# Reshaping a nanobody against shikimate kinase

A tyrosine on one helix of Clostridium shikimate kinase was the landmark of this binding site, meeting both the framework and the loops of the starting nanobody. Elsewhere, the site mixed hydrophobic side chains with acidic and basic ones.

Target sequence: MFNNVILIGMPGSGKSTIGRLLSSKLSYGFYDTDKAIELNENMTIEEMFELKGEIYFREKERMLINDLLKMNKYVISTGGGMPIYFDNLKRLKKTGITVFINSSLEVLIKRSPNLNNRPLLKDYAEKNMRSLYYERINIYNQCDIIVQDNGYNADYIAEAITKKLFKY

Starting nanobody: EVQLVESGGGLVQAGGSLRLFCAASGFTLRFSVVAWLRQAPGKRREWVALIGPSGRAEYADSVKDRFTISRDNAKNTVSLQMNSLKPEDTAIYFCARYDDYLGTLWGQGTQVTVSS

The two are predicted to dock like this:
């Protein structure tokens, strides 16, 4: 029996899409931490970085975990950096079962934000994503459940998570 | 305010050395991938080197073994040591930081000119 399911992974791993599907399969609510912060602050995260700074946003991520501790029967999609900063992963593990959606680098690169005005920077974007993935993988691997995504569709991944949750 | 500021550019003779600095304000570089790129007149911008949070570095083939990227988290800076400079290294050098939400944040650039 799990209070919540916490989805963790790199940007581009499909946490929100998979999370909505998973919440339907479990008859759980769905909660997106990035959207919740944007709603609470009445601004986008991009605007928040520009007007308030990155540290302000990271503090909002940290503070939000207090609210997550009071929730039950939710699938919670987190931002890519949320488990990385402070002691956040440790605290997220207290809110429910953490699930790392481990999308391969090939998948992440294919899904990367496109610098459309700068298509010649594709090699640079790939190198950035690879470096960031290697830096974060040691923390992400501490999640309770790890699901591999080598290019599967979101429903397949949501079903795989459901099966691992029932065995947990 | 969130910004990157490059410094250390200038004029240097071929075979010489120069050290560029990239200083961040309004955020920490500790968790960031930071890169140096360069753009020569009439050419496209190309990457030169990058360094991840752990200090793991990668280099373009054209600068490998001549350039060294390093980070100083205490000073919130990344630097590029450029040795054995060649006239073809003449360019505006930009530092860049990749972020999950903002994509790439660019500095204003610093000119490096290598004379024969």
């Amino acid at each position: 029996m799990f209070n919540n399911v916490i989805l963790i992974g790199m940007p581009g791993s499909g946490k929100s899409t998979i999370g909505r599907l998973l919440s339907s399969k479990l008859s759980y609510g769905f909660y997106d931490t990035d959207k919740a912060i944007e709603l609470n602050e009445n601004m986008t995260i991009e605007e928040m970085f520009e007007l308030k700074g990155e540290i302000y946003f990271r503090e909002k991520e940290r503070m939000l975990i207090n609210d997550l501790l009071k929730m039950n029967k939710y699938v919670i999609s987190t931002g890519g950096g949320m488990p990385i900063y402070f002691d956040n992963l440790k605290r997220l593990k207290k809110t429910g079962i953490t699930v790392f959606i481990n999308s391969s680098l090939e998948v992440l690169i294919k899904r990367s934000p496109n610098l459309n005005n700068r298509p010649l920077l594709k090699d640079y974007a790939e190198k950035n994503m690879r470096s960031l993935y290697y830096e974060r993988i040691n923390i992400y691997n501490q999640c309770d459940i790890i699901v591999q995504d080598n290019g599967y569709n979101a429903d397949y991944i949501a079903e795989a998570i459901t099966k691992k949750l029932f065995k947990y | 305010e969130v910004q990157l500021v490059e410094s250390g550019g200038g004029l240097v003779q071929a075979g010489g050395s120069l050290r560029l600095f990239c200083a961040a304000s309004g955020f920490t570089l500790r968790f960031s991938v930071v890169a140096w790129l360069r753009q020569a007149p009439g050419k496209r911008r190309e990457w030169v080197a990058l360094i991840g949070p752990s200090g793991r570095a990668e280099y373009a083939d054209s600068v490998k073994d001549r350039f060294t990227i390093s980070r100083d988290n205490a000073k919130n800076t990344v630097s590029l040591q450029m040795n054995s400079l060649k006239p073809e290294d003449t360019a505006i050098y930009f530092c860049a930081r990749y972020d999950d939400y903002l994509g790439t944040l660019w500095g204003q650039g610093t000119q490096v000119t290598v004379s024969s």

The structures and effects on binding described here were computed, so they are plausible estimates and not measurements. Residues are numbered sequentially along each chain, not by an antibody convention. Each round modified the running best, initially the starting nanobody, and was judged against it.

## Round 1: Leu50 to Tyr and Tyr98 to Glu

The binder's Leu50, in CDR2, rested on the target's Lys127 and Ser131, while Tyr98, in CDR3, lay against Asn128 and Leu132. Substituting Tyr and Glu, respectively, reduced predicted binding. No reliable pose emerged. A charge beside the target's leucine or extra bulk at position 50 could have been responsible.

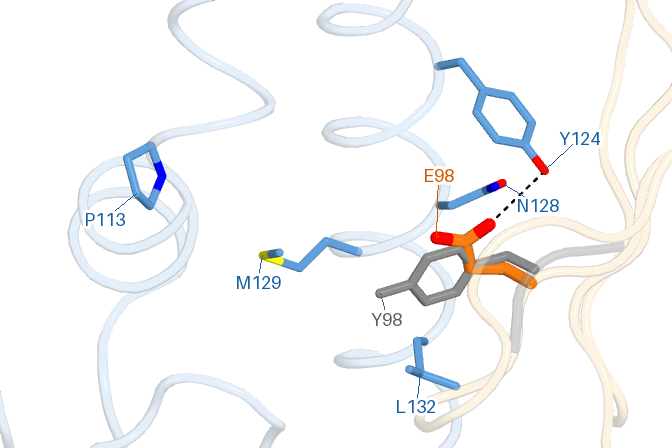
Tyr98 to Glu near the target's Tyr124, Asn128 and Leu132, with the old side chain gray, the new one orange and target residues blue. Each close-up shows one of several predicted models, with close polar atoms joined by dashes; some don't hold up in repeat predictions, and the text doesn't count them.

## Round 2: Leu50 to Ile and Asp100 to Gly

Leu50 became Ile, and Asp100, a CDR3 residue that touched the target's Pro11 and formed a salt bridge with Arg136, became Gly. This variant was predicted to bind less strongly than the running best, and its placement was uncertain. Losing the salt bridge was a plausible cause, although the isoleucine may have contributed.

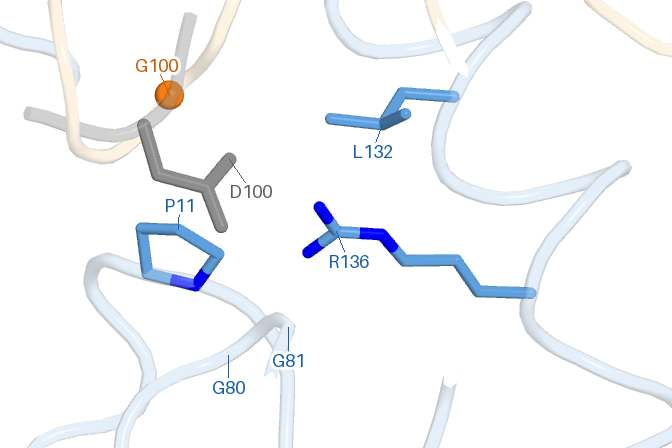
Asp100 to Gly, superimposed on the earlier pose, near the target's Pro11, Gly81 and Arg136.

## Round 3: Tyr98 to Ile and Leu102 to Asp

Tyr98 became Ile, while Leu102, which lay against the target's Glu46 and Phe49 from within CDR3, became Asp. The pair yielded a binder expected to grip less firmly. The model could not settle on a pose. In the starting arrangement, Asp102 would have faced an acid and an aromatic ring, both poor partners for a carboxylate, but its effect was not isolated.

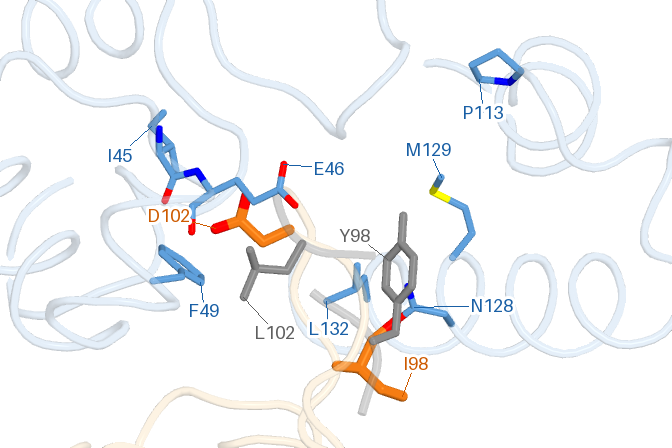
Tyr98 to Ile and Leu102 to Asp near the target's Glu46, Phe49, Asn128 and Leu132.

## Round 4: Thr104 to Trp

The binder's Thr104, in CDR3, touched the landmark tyrosine, the target's Tyr124. After substitution with Trp, predicted affinity was lower. No dependable complex was obtained, and the indole was probably too large for the space beside the tyrosine.

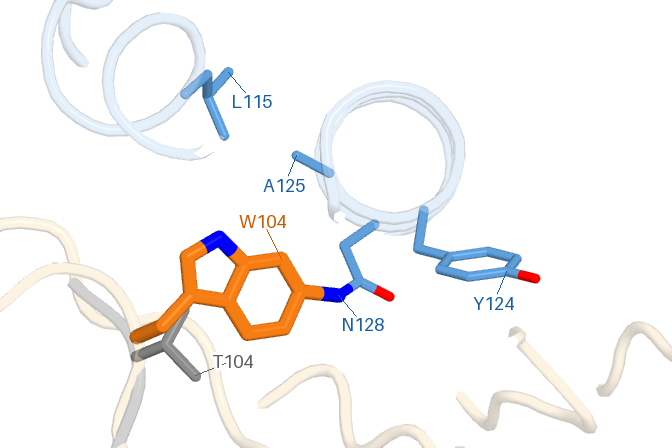
Thr104 to Trp near the target's Leu115, Tyr124 and Ala125.

## Round 5: Asp99 to Asn and Leu102 to Glu

The binder's Asp99 contacted the target's Phe49 and sat near the like-charged Glu54. Changing it to Asn, together with Leu102 to Glu, weakened modelled binding. The pose was unresolved. Any relief of repulsion at position 99 may have been outweighed by a new acid near the target's Glu46.

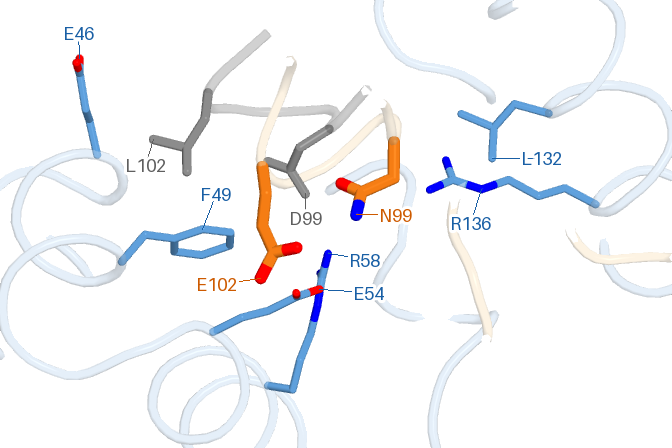
Asp99 to Asn and Leu102 to Glu, overlaid on the earlier pose, near the target's Glu46, Phe49 and Glu54.

## Round 6: Gly103 to Arg

Gly103, in CDR3, had no consistent contact with the target. The Arg variant was predicted to bind more strongly and became the running best.

Arg103 lay against the target's Glu46 and formed a salt bridge with it. The binder's Arg56 also paired with Glu135, and Asp100 with Arg58. Asp100 left Pro11 and replaced Asp99 as the acid near the target's Glu54, while Leu102 left Glu46. The gain probably reflected this wider rearrangement as well as the arginine's own charge pairing.

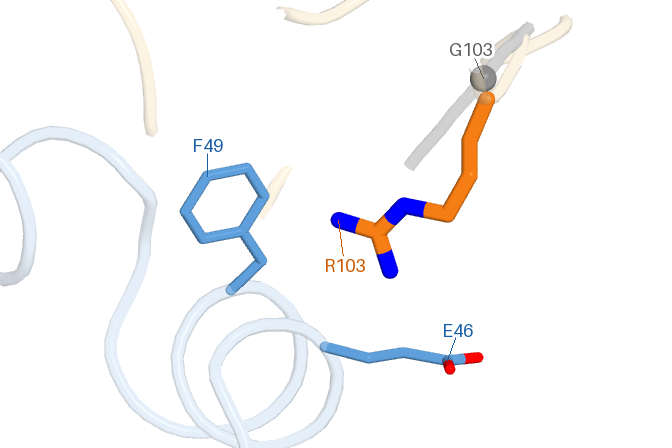
Gly103 to Arg beside the target's Glu46 and Phe49.

## Round 7: Leu102 to Arg

The binder's Leu102 now rested on the target's Pro11. Replacing it with Arg gave a looser predicted grip than that of the running best.

Arg102 reached the target's Phe49 and paired with Glu54, but the pose shifted. The binder's Arg97 lost its own bridge to Glu54, Phe27 lost contact with that residue, and Arg56 parted from Glu135. New contacts from the binder's Phe31 and Leu50 apparently did not compensate. The added arginine seemed to compete for an acid that already had a partner.

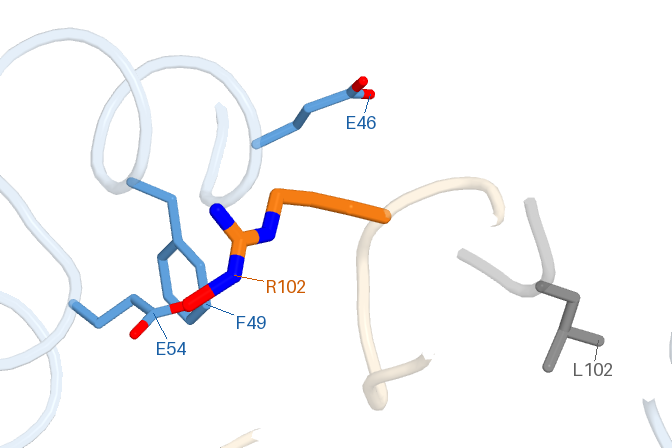
Leu102 to Arg, with the old binder superimposed on the new pose, near the target's Glu46, Phe49 and Glu54.

## Round 8: Pro53 to Arg and Thr104 to Met

Pro53, in CDR2, lay against the target's Glu135, and Thr104 against Tyr124. After substitution with Arg and Met, respectively, computed affinity was much lower. No convincing pose remained. Removing proline may have loosened CDR2, or methionine may have crowded the tyrosine.

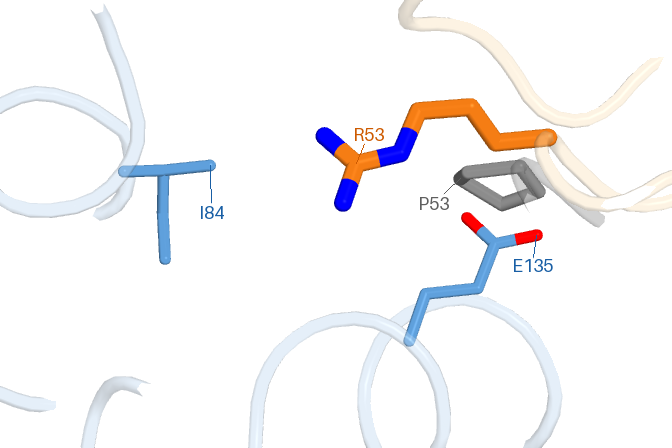
Pro53 to Arg near the target's Ile84 and Glu135.

## Round 9: Leu102 to Val

Leu102, the binder's contact with the target's Pro11, was shortened to Val. This substitution sharply reduced predicted binding and left the pose uncertain. Valine branches next to the backbone and may have restricted the turn of CDR3, although no contacts were available to support that explanation.

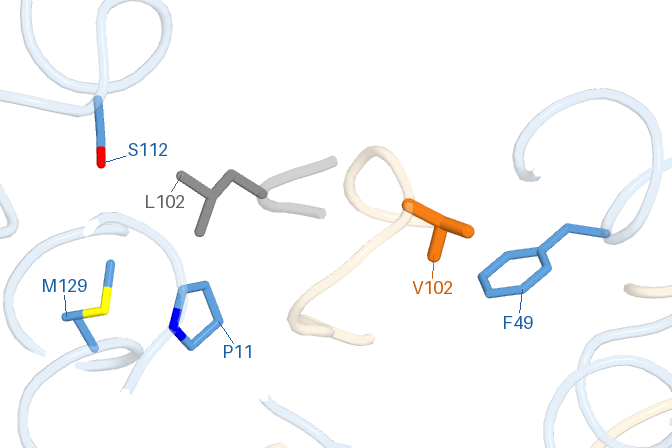
Leu102 to Val, overlaid on the earlier pose, near the target's Pro11, Ser112 and Met129.

## Round 10: Ser54 to Gly and Leu102 to Ile

Ser54, in CDR2, hydrogen-bonded to the target's Glu135 through both backbone and side chain. It became Gly, while Leu102 became Ile. The variant was expected to bind far less strongly than the running best and could not be placed reliably. Glycine removed the bonding hydroxyl, and isoleucine shared valine's branching, so either could have been costly.

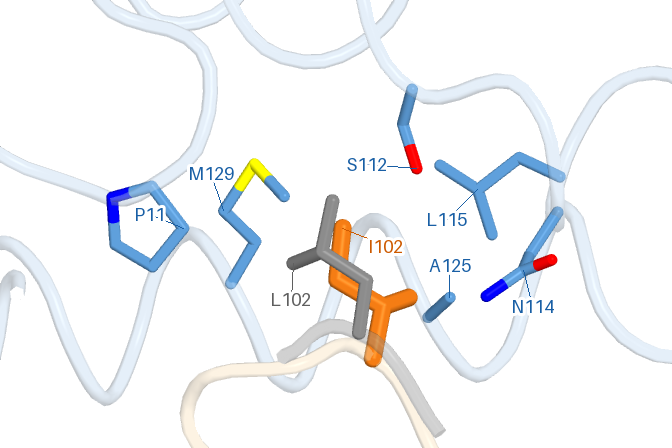
Leu102 to Ile near the target's Pro11, Ser112 and Met129.

## Round 11: Arg103 to Gln and Thr104 to Val

Arg103, paired with the target's Glu46, became Gln, and Thr104, beside Tyr124, became Val. Together they yielded a firmer predicted grip, and both were carried forward.

Gln103 only grazed the target's Asn114, and Val104 brushed Arg118 and Tyr124. The bridges to Glu46 and from the binder's Arg56 to Glu135 disappeared, while Tyr98 gained contact with Tyr124. These contacts did not fully explain the gain. CDR3 may have settled better around the tyrosine, and the Glu46 bridge was evidently dispensable.

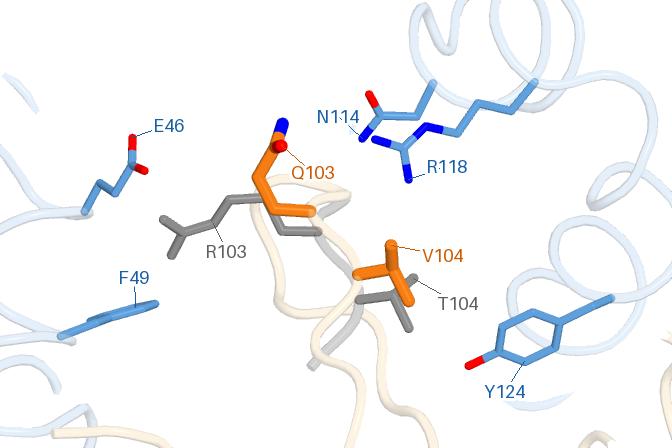
Arg103 to Gln and Thr104 to Val amid the target's Glu46, Asn114, Arg118 and Tyr124.

## Round 12: Gly26 to Arg

Gly26, in CDR1, made a backbone-to-backbone hydrogen bond with the target's Glu54. With Arg in its place, predicted affinity fell steeply.

Arg26 kept that bond, added hydrogen bonds to the backbone of the target's Leu51 and Lys52, and lay against Lys52 and Gly53. The contacts therefore did not account for the loss. This position may have needed a backbone conformation that glycine adopts most easily.

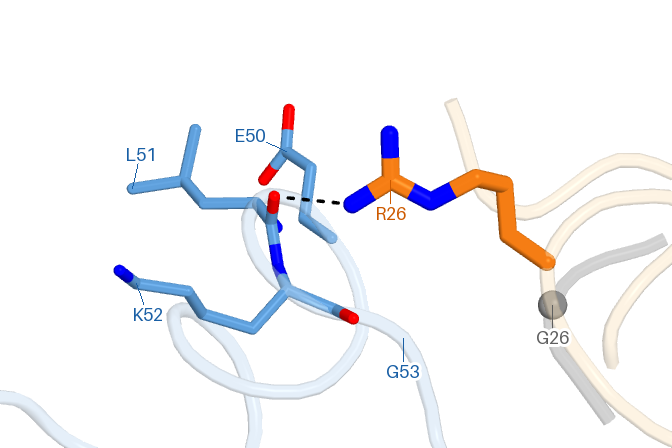
Gly26 to Arg beside the target's Leu51, Lys52 and Gly53.

## Round 13: Ala35 to Ile

Ala35, at the end of CDR1, sat against the target's Tyr124. Enlarging it to Ile reduced modelled binding.

Ile35 contacted the target's Asn128 instead. The binder's Asp100 gained a hydrogen bond to the backbone of Gly81, while Leu102 lost Pro11. The small alanine had probably allowed the tyrosine a closer fit.

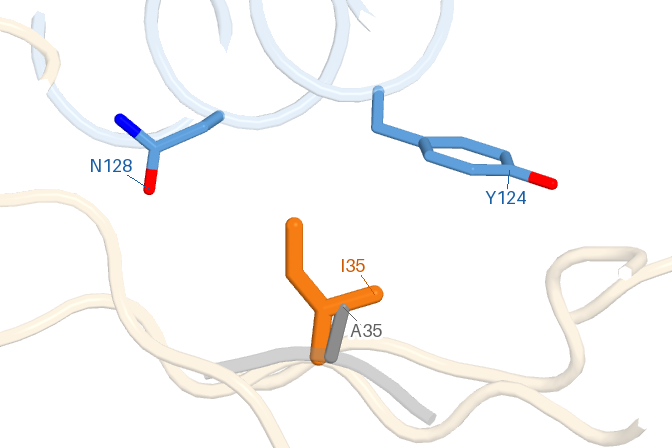
Ala35 to Ile beside the target's Tyr124 and Asn128.

## Round 14: Ala35 to Trp and Ser54 to Arg

Ala35, against the target's Tyr124, became Trp, and Ser54, bonded to Glu135, became Arg. The variant was predicted to bind much less strongly than the running best, with no trustworthy pose. Crowding at position 35 would have been consistent with the isoleucine result, but the lost serine hydroxyl offered another explanation.

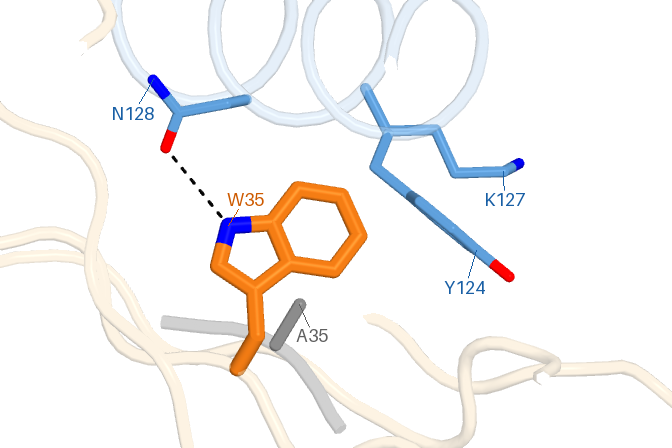
Ala35 to Trp near the target's Tyr124, Lys127 and Asn128.

## Round 15: Tyr98 to Ile and Leu102 to Gly

By now Tyr98 contacted the target's Tyr124, Ala125 and Asn128, while Leu102 touched Pro11, Ser112 and Met129. Substituting Ile and Gly, respectively, produced a binder expected to hold more firmly, which became the running best.

Ile98 kept the same partners, and Gly102 had no persistent contact. The binder's Asp100 regained the target's Pro11, hydrogen-bonded to the backbone of Gly81 and was no longer close to Glu54. A smaller residue at 98 and a more flexible one at 102 may have let the aspartate seat better, although neither could be credited alone.

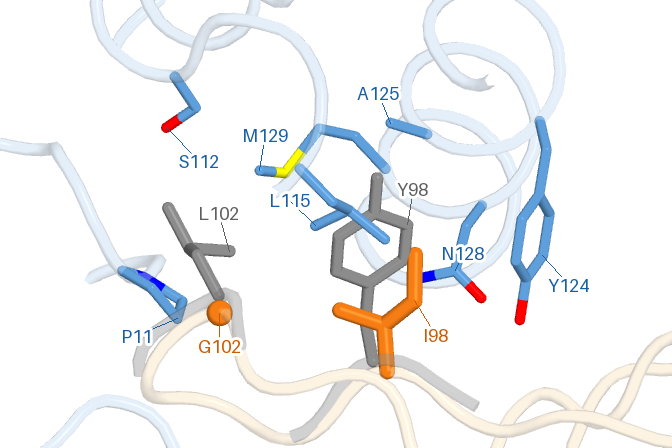
Tyr98 to Ile and Leu102 to Gly near the target's Pro11, Tyr124, Asn128 and Met129.

## Round 16: Gly102 to Asp

The binder's Gly102 had no regular partner on the target. After substitution with Asp, computed affinity was about the same, and glycine was retained.

Asp102 touched the target's Pro113 and Asn114 and hydrogen-bonded to the latter. These bonds may simply have repaid the cost of displacing water. The same Ile98 and Asp102 pair had lowered predicted binding in round 3, when positions 103 and 104 differed and residue 102 faced the target's Glu46, suggesting that its effect depended on the loop's arrangement.

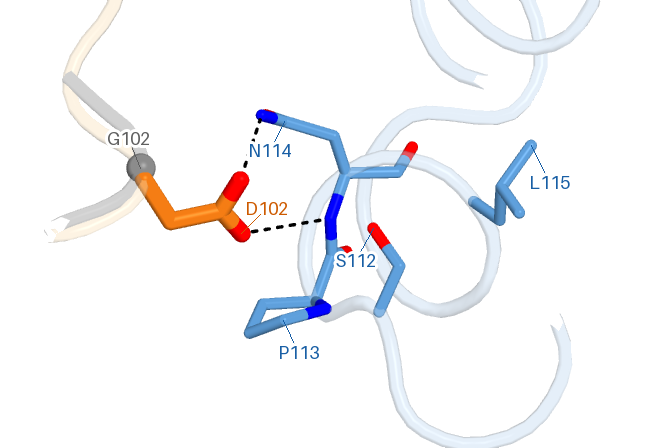
Gly102 to Asp beside the target's Ser112, Pro113 and Asn114.

## Round 17: Arg56 to Lys and Ile98 to Phe

Arg56, in CDR2, only skimmed the target's Glu135, while Ile98 lay against Tyr124, Ala125 and Asn128. Changing them to Lys and Phe, respectively, reduced predicted binding.

Lys56 made no lasting contact, and Phe98 kept the isoleucine's partners. The contacts explained little, though a ring may have fitted this helix less comfortably than isoleucine.

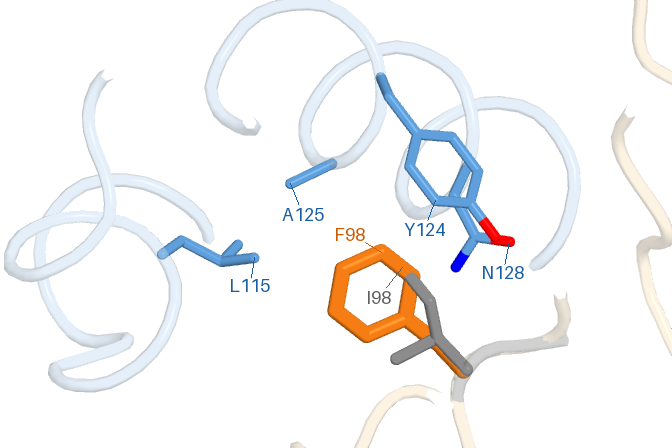
Ile98 to Phe near the target's Tyr124, Ala125 and Asn128.

## The resulting design

The best design overall came from round 15 and carried four CDR3 substitutions: Tyr98 to Ile, Leu102 to Gly, Gly103 to Gln and Thr104 to Val. It was predicted to bind far better than the starting nanobody, with a confidently modelled interface.

Final sequence: EVQLVESGGGLVQAGGSLRLFCAASGFTLRFSVVAWLRQAPGKRREWVALIGPSGRAEYADSVKDRFTISRDNAKNTVSLQMNSLKPEDTAIYFCARIDDYGQVLWGQGTQVTVSS

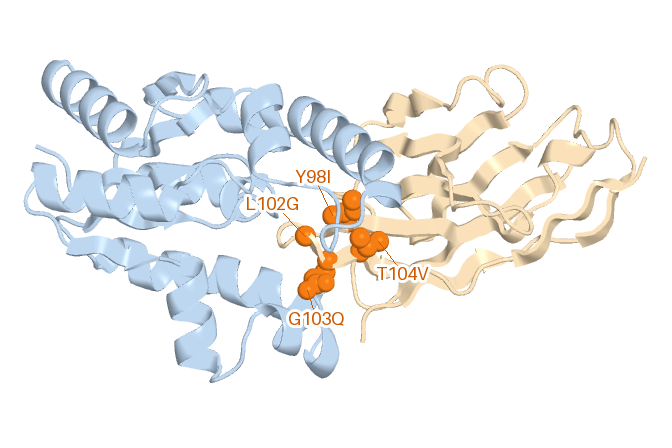
The whole final complex, with the target pale blue, the binder pale orange and side chains that differ from the start as orange spheres.

## What the target favored

The predictions favored a close, largely hydrophobic cradle for the target's Tyr124, built from the binder's Ala35, Leu37, Trp47, Ala96, Ile98 and Trp106. Alanine suited position 35, and a compact side chain suited nearby position 104.

Polar anchors completed the modelled interface. The binder's Asp100 paired with the target's Arg58 and Arg136 and bonded to the backbone of Gly81. The binder's Arg97 and the backbone of Gly26 held the target's Glu54, and the hydroxyl and backbone of Ser54 held Glu135. The binder's Tyr101 bonded to the target's Asp34 while resting on Ile45, Phe49 and Phe57. Arg97 and Tyr101 were never varied, and Asp100 and Ser54 only in paired substitutions, so their importance was inferred mainly from structure.

At binder position 102, the predictions favored glycine or aspartate in the final loop, whereas valine and arginine had fared poorly in an earlier one. They argued against crowding the target's Tyr124, replacing the binder's Gly26 with arginine, or adding a rival for an established salt bridge. Extra contacts alone did not ensure stronger predicted binding.